# Fitting a minibinder to a rhodanese-like domain

How does a binder cover a greasy patch that is ringed with charges? On this rhodanese-like domain-containing protein from Halobacteriales, Leu44, Pro45, Pro48, Leu76 and Ala79 offer nonpolar surface, while Arg27, Glu49, Arg72, Arg75 and Glu81 need water or polar partners.

Target sequence: MVESMSVADLRARIEGGEPSQVVDVRRAWAYHEAHVPGAVNLPLPELPERVDEVDWEAEIVCVCPKGESSLRAARLLEAYEGVPDGATVYNLDDGLRAWDGPVESGADRTTASADGEDAPF

Starting binder, 78 residues: SNLTPEERKRFEALAKKAEKFSDFDAELVKRLMEKGDPEALERAERMYKIIAKNKGHSEKLLALQMEVYLYALLNPDD

Computed backbone of the complex, before any changes:
């Protein structure tokens, strides 16, 4: 049920302007250092309680450094009723250690910037 | 070990509850007990209580939620 996504395939989707919904289950400090562009950060110990905070889309890619923690996250999402019927949940099996695509830095903008567009305050 | 007899008893009770979901969940609880961390015990008990209150969730989802949390407690640097 959980499908495998290669680094090359994910990179191509991002660079082609058709991104999957990327879920990064690393700790916030690792995410802030560098992450896949547009990824949301849901640290693994927080995911069980926070699964309903995300508007889940048709293609979801779970990522972590080695592909092990993210596989467990992917299995949870596959069982979660809030993931649309017919959605595909992928795991980045080679992990972010193999990532050679573009990166962003900084806090999760979907959570950190929710209260203000106009100003950094 | 770093656990009091009372804490060990609580871990054993938690493993028995986890076994209702899967043998794997029960094994994760036992690995946490072997680490002897009372704070991890308290966190795991709290999470089980929270998850069990979600009556709209399937037993499969509840088991996976607990599995993910227990795995994260065992692998804090991941």
């Amino acid at each position: 049920m959980v499908e495998s996504m290669s680094v090359a395939d994910l990179r191509a989707r991002i660079e082609g302007g058709e991104p999957s919904q990327v879920v990064d289950v690393r700790r916030a400090w690792a995410y802030h250092e560098a992450h896949v562009p547009g990824a949301v950060n849901l640290p693994l110990p927080e995911l069980p309680e926070r699964v309903d905070e995300v508007d889940w889309e048709a293609e979801i890619v779970c990522v972590c450094p080695k592909g092990e923690s993210s596989l467990r996250a992917a299995r949870l999402l596959e069982a979660y009723e809030g993931v649309p019927d017919g959605a595909t949940v992928y795991n980045l099996d080679d992990g972010l250690r193999a990532w050679d695509g573009p990166v962003e830095s900084g806090a999760d903008r979907t959570t950190a910037s929710a209260d203000g567009e106009d100003a950094p305050f | 070990s770093n656990l009091t007899p009372e804490e060990r008893k609580r871990f054993e009770a938690l493993a028995k509850k986890a076994e209702k979901f899967s043998d794997f969940d029960a094994e994760l609880v036992k690995r946490l007990m072997e680490k002897g961390d009372p704070e991890a015990l308290e966190r795991a008990e709290r999470m089980y209580k929270i998850i069990a209150k979600n009556k709209g969730h399937s037993e499969k989802l509840l088991a996976l939620q607990m599995e993910v949390y227990l795995y994260a407690l065992l692998n804090p640097d991941d």

The binder meets the site mainly through its fourth helix and the tail that follows. Each step alters the parent sequence, meaning the best design so far. All structures and binding outcomes here are computational estimates, and none has been measured.

## Step 1: Gln65→Leu/Asp78→Lys

What verdict would you give Gln65→Leu/Asp78→Lys for binding the target?

Prediction: Very unfavourable; binding drops sharply. Leucine keeps Gln65's packing against target Pro48 and Leu76 but cannot hydrogen-bond to the Pro48 backbone. Lys78 gives up the hydrogen bond to target Ser69 and only grazes target Arg27, a like charge. Either lost bond could matter, and the parent stays.

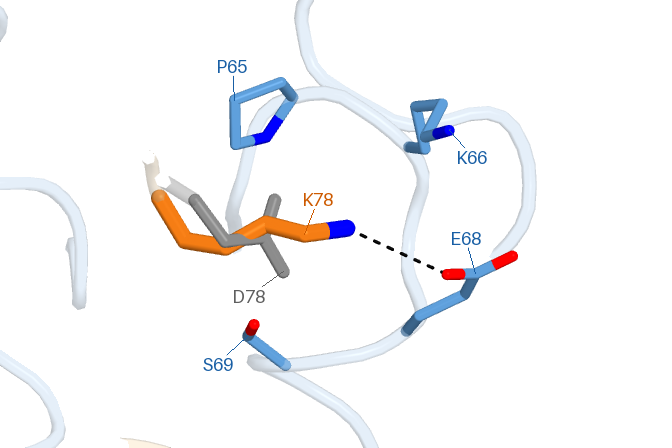
Asp78→Lys near target Pro65, Lys66, Glu68 and Ser69, with the old side chain gray, the new one orange and target residues blue. Throughout, dashed lines are the polar contacts of just the one model drawn; some don't hold up in repeat predictions, and the text doesn't count them.

## Step 2: Glu67→His/Ala72→Lys

Any binding penalty from Glu67→His/Ala72→Lys?

Prediction: Yes, a heavy one, and the model cannot place the binder reliably. In the parent, Glu67 forms a salt bridge with target Arg72, and Ala72 sits against target Leu44 and Pro45. Histidine lacks the negative charge, and lysine may be too long and polar for alanine's spot. Neither is kept.

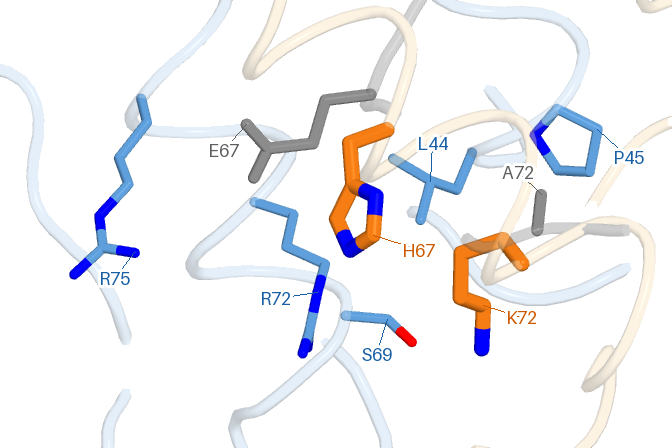
Glu67→His/Ala72→Lys near target Leu44, Pro45, Arg72 and Arg75.

## Step 3: Met47→Glu/Leu61→Gln

In a word or two, what does Met47→Glu/Leu61→Gln do to binding?

Prediction: Steep decline. Met47 rested on target Glu49, which the new glutamate hardly reaches, perhaps through repulsion. Leu61 covered target Leu76, Ala79 and Tyr80, whereas polar glutamine holds only Tyr80. Binder Phe24 and Tyr69 also lose contacts, and the pair is dropped.

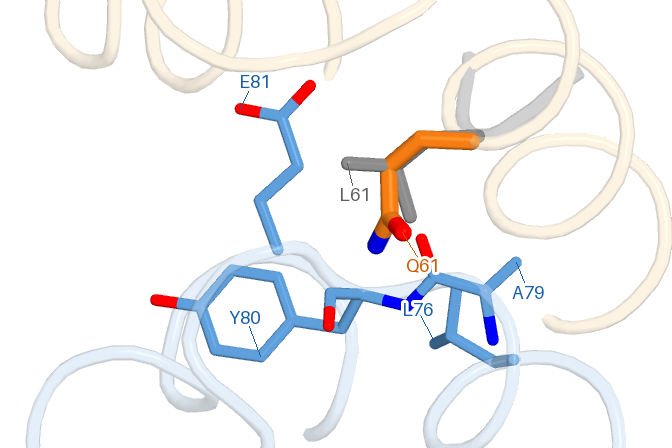
Leu61→Gln near target Leu76, Ala79, Tyr80 and Glu81.

## Step 4: Leu64→Ile/Glu67→Trp

Is the Leu64→Ile/Glu67→Trp variant a stronger binder than the parent sequence, or a weaker one?

Prediction: A weaker one. Isoleucine retains target Leu76 but loses Arg75, and tryptophan trades the salt bridge with target Arg72 for no lasting contact. A new bridge from binder Asp23 to target Arg75 apparently fails to compensate. The parent stands.

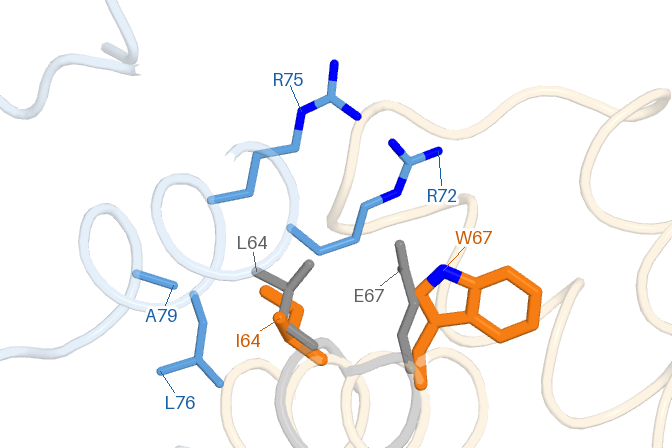
Leu64→Ile/Glu67→Trp near target Arg72, Arg75, Leu76 and Ala79.

## Step 5: Leu61→Ala/Leu64→Val

Does Leu61→Ala/Leu64→Val weaken binding?

Prediction: Yes, severely, and no dependable binding arrangement emerges. The two leucines together covered target Arg75, Leu76, Ala79 and Tyr80. Shortening both probably removes too much nonpolar surface at once, so both leucines remain.

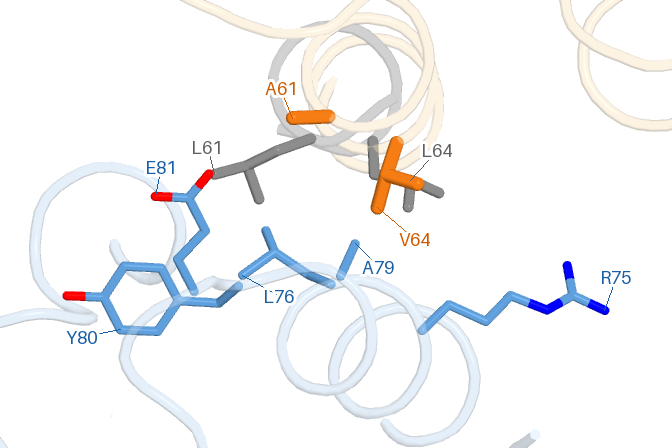
Leu61→Ala/Leu64→Val near target Arg75, Leu76, Ala79 and Tyr80.

## Step 6: Leu64→Gln/Asp78→Ile

How would you judge Leu64→Gln/Asp78→Ile for binding?

Prediction: Strongly unfavourable. Gln64 keeps target Arg75 and Leu76 and adds Ala79, but brings a polar amide to greasy surface. Ile78 touches target Leu44 and Ser69 without aspartate's hydrogen bond. Meanwhile binder Tyr69 leaves target Pro45, and binder Ala72 leaves target Leu44. The new contacts seem a poor exchange, and the variant is discarded.

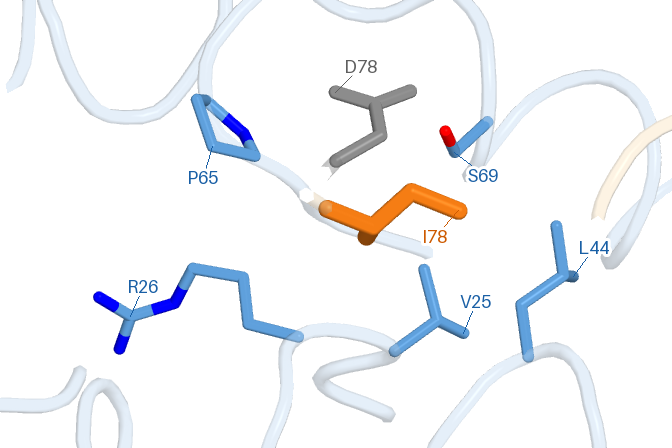
Asp78→Ile near target Arg26, Leu44, Pro65 and Ser69.

## Step 7: Ile50→Tyr/Val68→Ile

Does Ile50→Tyr/Val68→Ile carry a binding penalty?

Prediction: Yes, a large one. Tyr50 loses isoleucine's contact with target Glu49. Ile68 meets the same target residues as valine (Leu44, Pro48, Arg72 and Leu76), yet binder Phe24, Tyr69 and Ala72 each lose a contact. The extra carbon may prop the surfaces apart, though Tyr50 could also be responsible. The parent is retained.

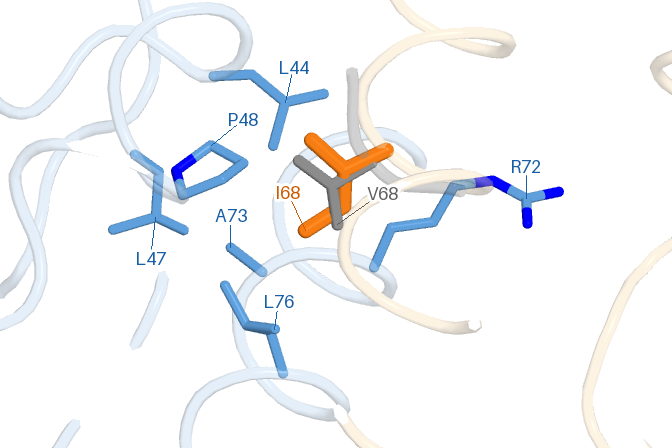
Val68→Ile near target Leu44, Pro48, Arg72 and Leu76.

## Step 8: Val68→Trp/Asp78→Glu

How would you sum up the binding consequence of Val68→Trp/Asp78→Glu?

Prediction: Major decline, with the binder's position left uncertain. Valine nestles among four target residues, where tryptophan's double ring probably cannot fit. Glutamate preserves Asp78's charge, but its added length may spoil the hydrogen bond to target Ser69. Neither goes forward.

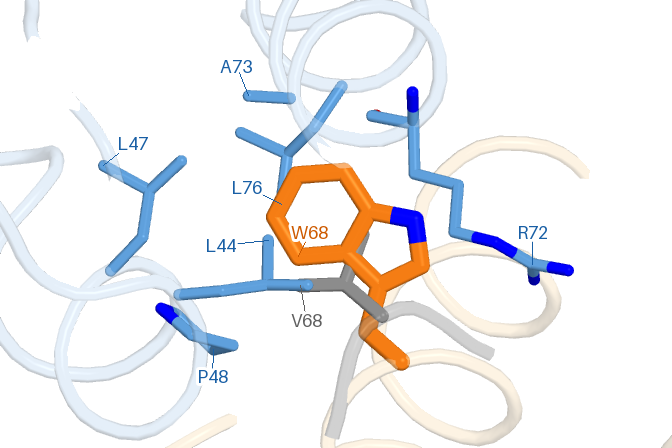
Val68→Trp near target Leu44, Pro48, Arg72 and Leu76.

## Step 9: Leu64→Phe/Tyr69→His

Which better describes Leu64→Phe/Tyr69→His, stronger or weaker than the parent sequence?

Prediction: Much weaker, and the model settles on no trustworthy complex. Phenylalanine changes the shape presented to target Arg75 and Leu76, while histidine offers target Pro45 a smaller, more polar ring than tyrosine did. Their effects cannot be separated, and both are rejected.

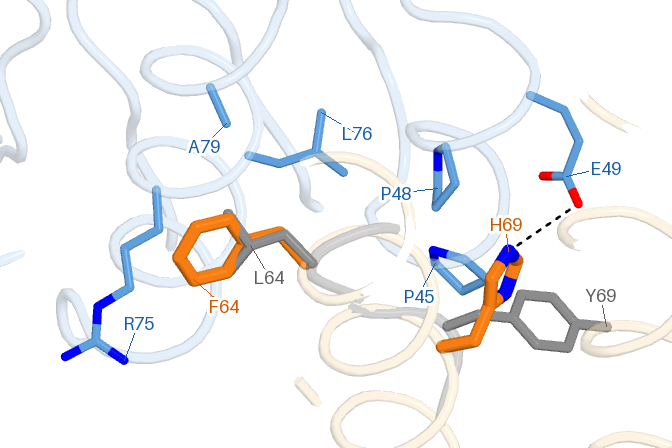
Leu64→Phe/Tyr69→His near target Pro45, Pro48, Arg75 and Leu76.

## Step 10: Leu61→Met/Tyr69→Arg

Is binding weakened by Leu61→Met/Tyr69→Arg?

Prediction: Yes, greatly, again without a reliable placement. Methionine is a fairly mild substitute for the leucine on target Leu76, Ala79 and Tyr80. Arginine removes the ring lying against target Pro45. Aromatic rings pack well on proline, which makes Tyr69 a plausible source of the loss. The parent stays.

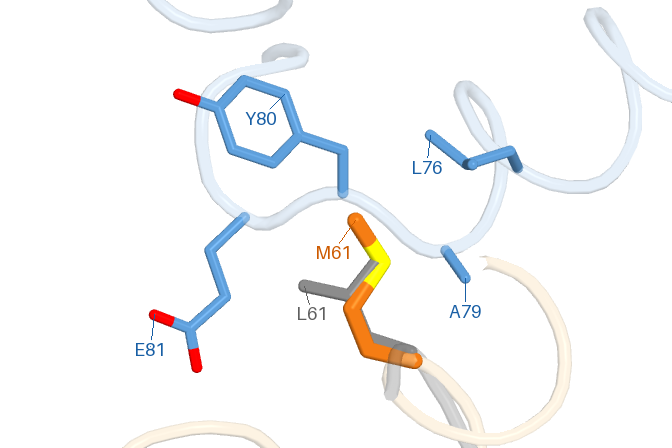
Leu61→Met near target Leu76, Ala79, Tyr80 and Glu81.

## Step 11: Phe11→Tyr/Val68→Thr

What is the verdict on Phe11→Tyr/Val68→Thr?

Prediction: Favourable; binding goes up. Binder position 11, in the first helix, makes no persistent target contact with either ring. Threonine, close to valine in size, keeps target Leu44, Pro48 and Leu76 but lets go of Arg72. Binder Leu61 also loses target Leu76, so the contacts do not explain the gain. Both changes enter the parent sequence.

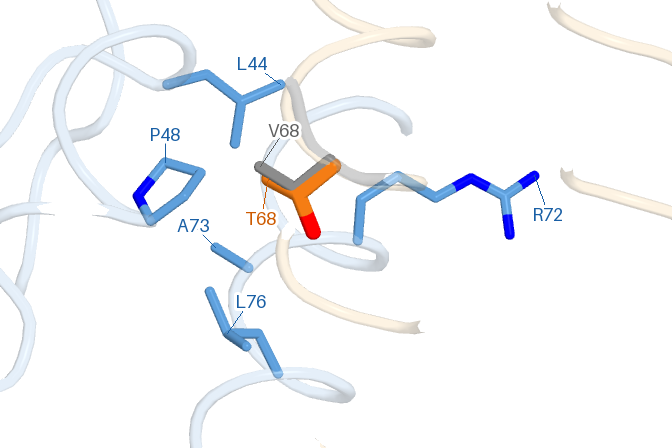
Val68→Thr near target Leu44, Pro48, Arg72 and Leu76.

## Step 12: Gly56→Ala/Leu64→Ala

Is there a binding cost to Gly56→Ala/Leu64→Ala?

Prediction: Yes, a penalty. Gly56, in a binder loop, only brushed target Glu81, and alanine makes no stable contact. Ala64 still meets target Leu76 but falls short of Arg75. Lost packing there, or lost loop flexibility, may outweigh binder Lys60's new contact with target Ala79. The pair is set aside.

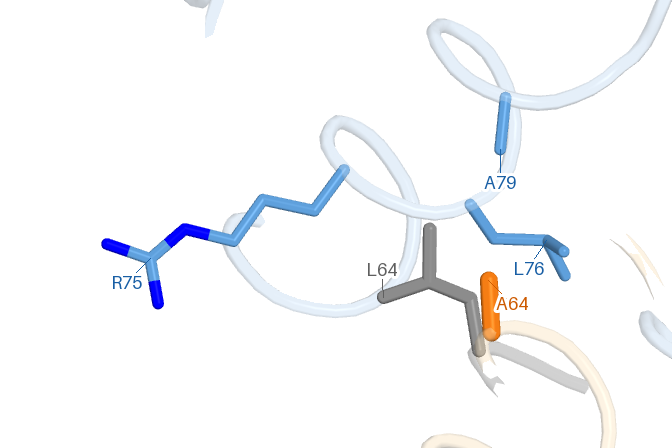
Leu64→Ala near target Arg75, Leu76 and Ala79.

## Step 13: Met47→Leu/Thr68→Ile

Briefly, what is the binding consequence of Met47→Leu/Thr68→Ile?

Prediction: Sharp decline, with no convincing docked structure. Met47 only skimmed target Pro45 and Glu49 in the parent, while Thr68 fitted against target Leu44, Pro48 and Leu76. Every enlargement at binder position 68 has accompanied a large predicted loss, suggesting tight space, although none was tested alone. The parent is unchanged.

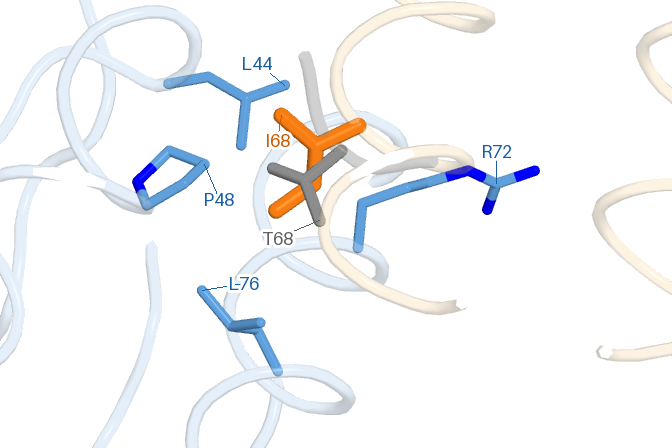
Thr68→Ile near target Leu44, Pro48, Arg72 and Leu76.

## Step 14: Leu61→Val/Asp77→Glu

Does Leu61→Val/Asp77→Glu make a stronger binder or a weaker one?

Prediction: Neither; it binds about equally. Valine keeps target Ala79 and Tyr80. Glu77 loses the parent's salt bridge to target Arg27, and binder Thr68 slips off target Leu76. New contacts may balance this, as binder His57, Ser58 and Lys60 reach target Tyr80, Glu81 and Ala79, respectively. The changes are not adopted.

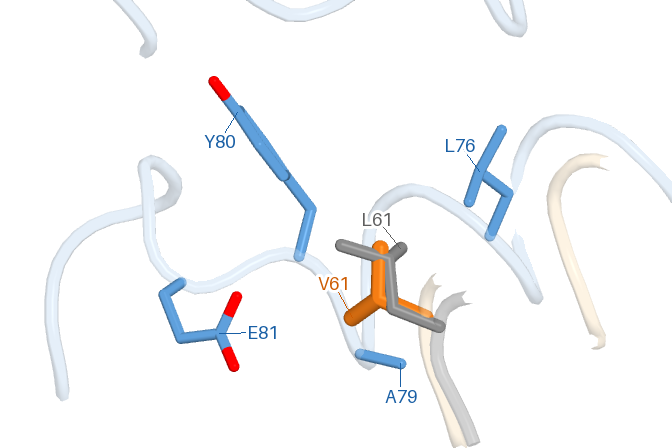
Leu61→Val near target Leu76, Ala79, Tyr80 and Glu81.

## Step 15: Ile50→Lys/Leu61→Phe

Does Ile50→Lys/Leu61→Phe weaken binding?

Prediction: No, it strengthens it. Lysine, in the binder's third helix, turns simple packing against target Glu49 into a salt bridge. Phenylalanine holds target Ala79 and Tyr80 and regains Leu76. Binder His57 and the Ser58 backbone also hydrogen-bond to target Glu81. Charge pairing and broader nonpolar coverage may both contribute, and both changes are carried forward.

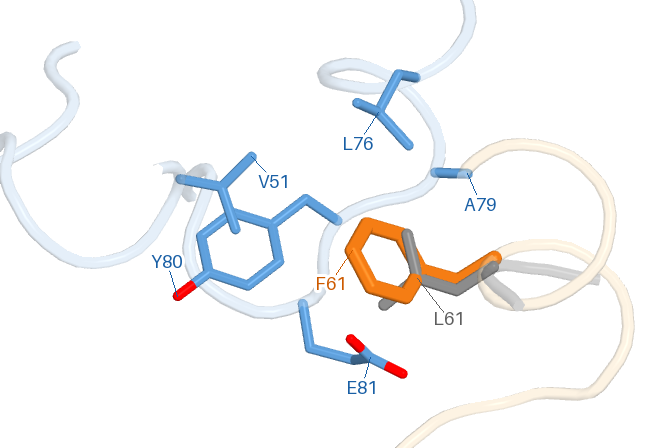
Leu61→Phe near target Val51, Leu76, Ala79 and Tyr80.

## Step 16: Lys60→Arg/Leu62→Lys

How would you rate Lys60→Arg/Leu62→Lys for binding?

Prediction: Favourable; binding rises. Lys60 scarcely reached target Ala79, Leu62 had no regular target contact, and neither replacement engages the target steadily. Binder Phe61 now extends to target Val51, while binder His57 loses target Tyr80 and Glu81. Any benefit is probably indirect. Both changes join the parent sequence.

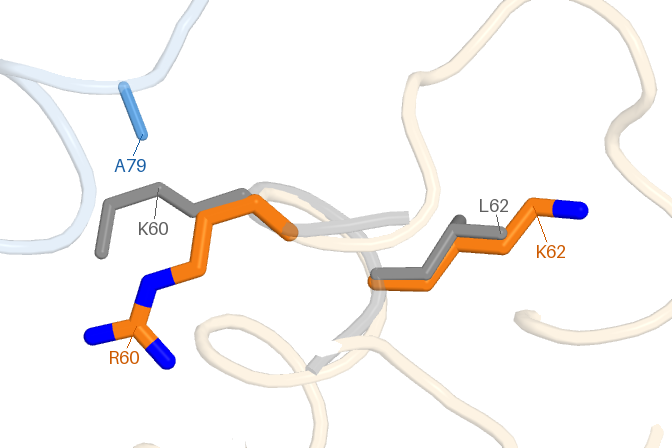
Lys60→Arg/Leu62→Lys shown with target Ala79.

## Step 17: Leu64→Tyr/Tyr71→Phe

Any penalty to binding from Leu64→Tyr/Tyr71→Phe?

Prediction: Yes, there is one. Tyr64 adds target Ala79 to leucine's contacts. Phe71, lacking the hydroxyl, keeps target Ser69 and Arg72 but exchanges Leu44 for Glu68. Binder Asp77 also loses its salt bridge to target Arg27, hinting that the tail shifts. Neither change is kept.

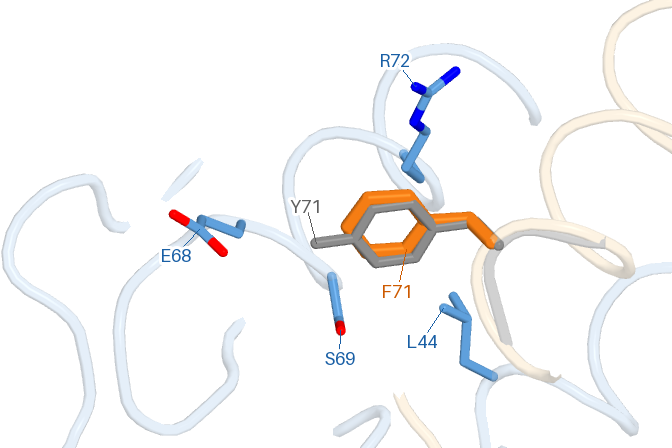
Tyr71→Phe near target Leu44, Glu68, Ser69 and Arg72.

## The resulting design

The best design is the one from step 16, carrying Phe11→Tyr/Ile50→Lys/Lys60→Arg/Leu61→Phe/Leu62→Lys/Val68→Thr. It is predicted to bind far better than the starting sequence, with a confidently modelled interface.

Final sequence: SNLTPEERKRYEALAKKAEKFSDFDAELVKRLMEKGDPEALERAERMYKKIAKNKGHSERFKALQMETYLYALLNPDD

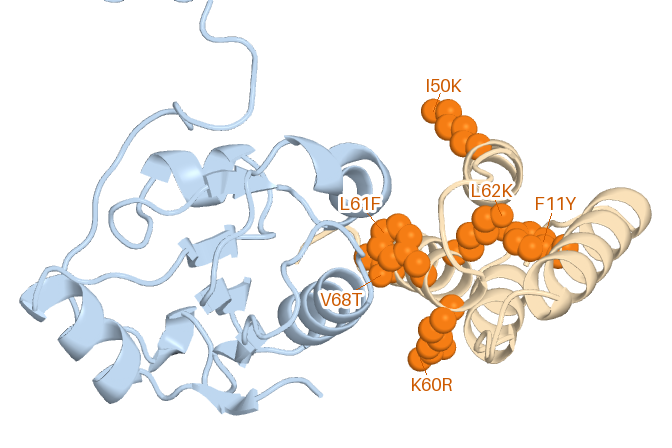
The final complex, with the target pale blue, the binder pale orange and side chains that differ from the start as orange spheres.

## What does this target want from a binder?

Because changes came in pairs, individual preferences are inferences. The predictions favour a closely fitted fourth helix. At binder position 61 they favour a nonpolar side chain, ideally phenylalanine spanning target Val51, Leu76, Ala79 and Tyr80. Leu64 suits target Arg75 and Leu76, and every variant replacing it fared worse. Position 68 needs something compact, threonine or valine. Small Ala72 and aromatic Tyr69 and Tyr71 complete the binder's cover over target Leu44 and Pro45.

Around this core, the predictions favour matched polar partners: binder Lys50 with target Glu49, binder Glu67 with target Arg72, and binder Gln65 with the target's Pro48 backbone. In the binder's tail, the Pro76 backbone and Asp77 hold target Arg27, and Asp78 bonds to target Ser69.

The models argue against bulk at binder positions 68 and 72, shrinking both 61 and 64, removing Tyr69, placing an acid opposite target Glu49, and trading hydrogen bonds or salt bridges for mere packing.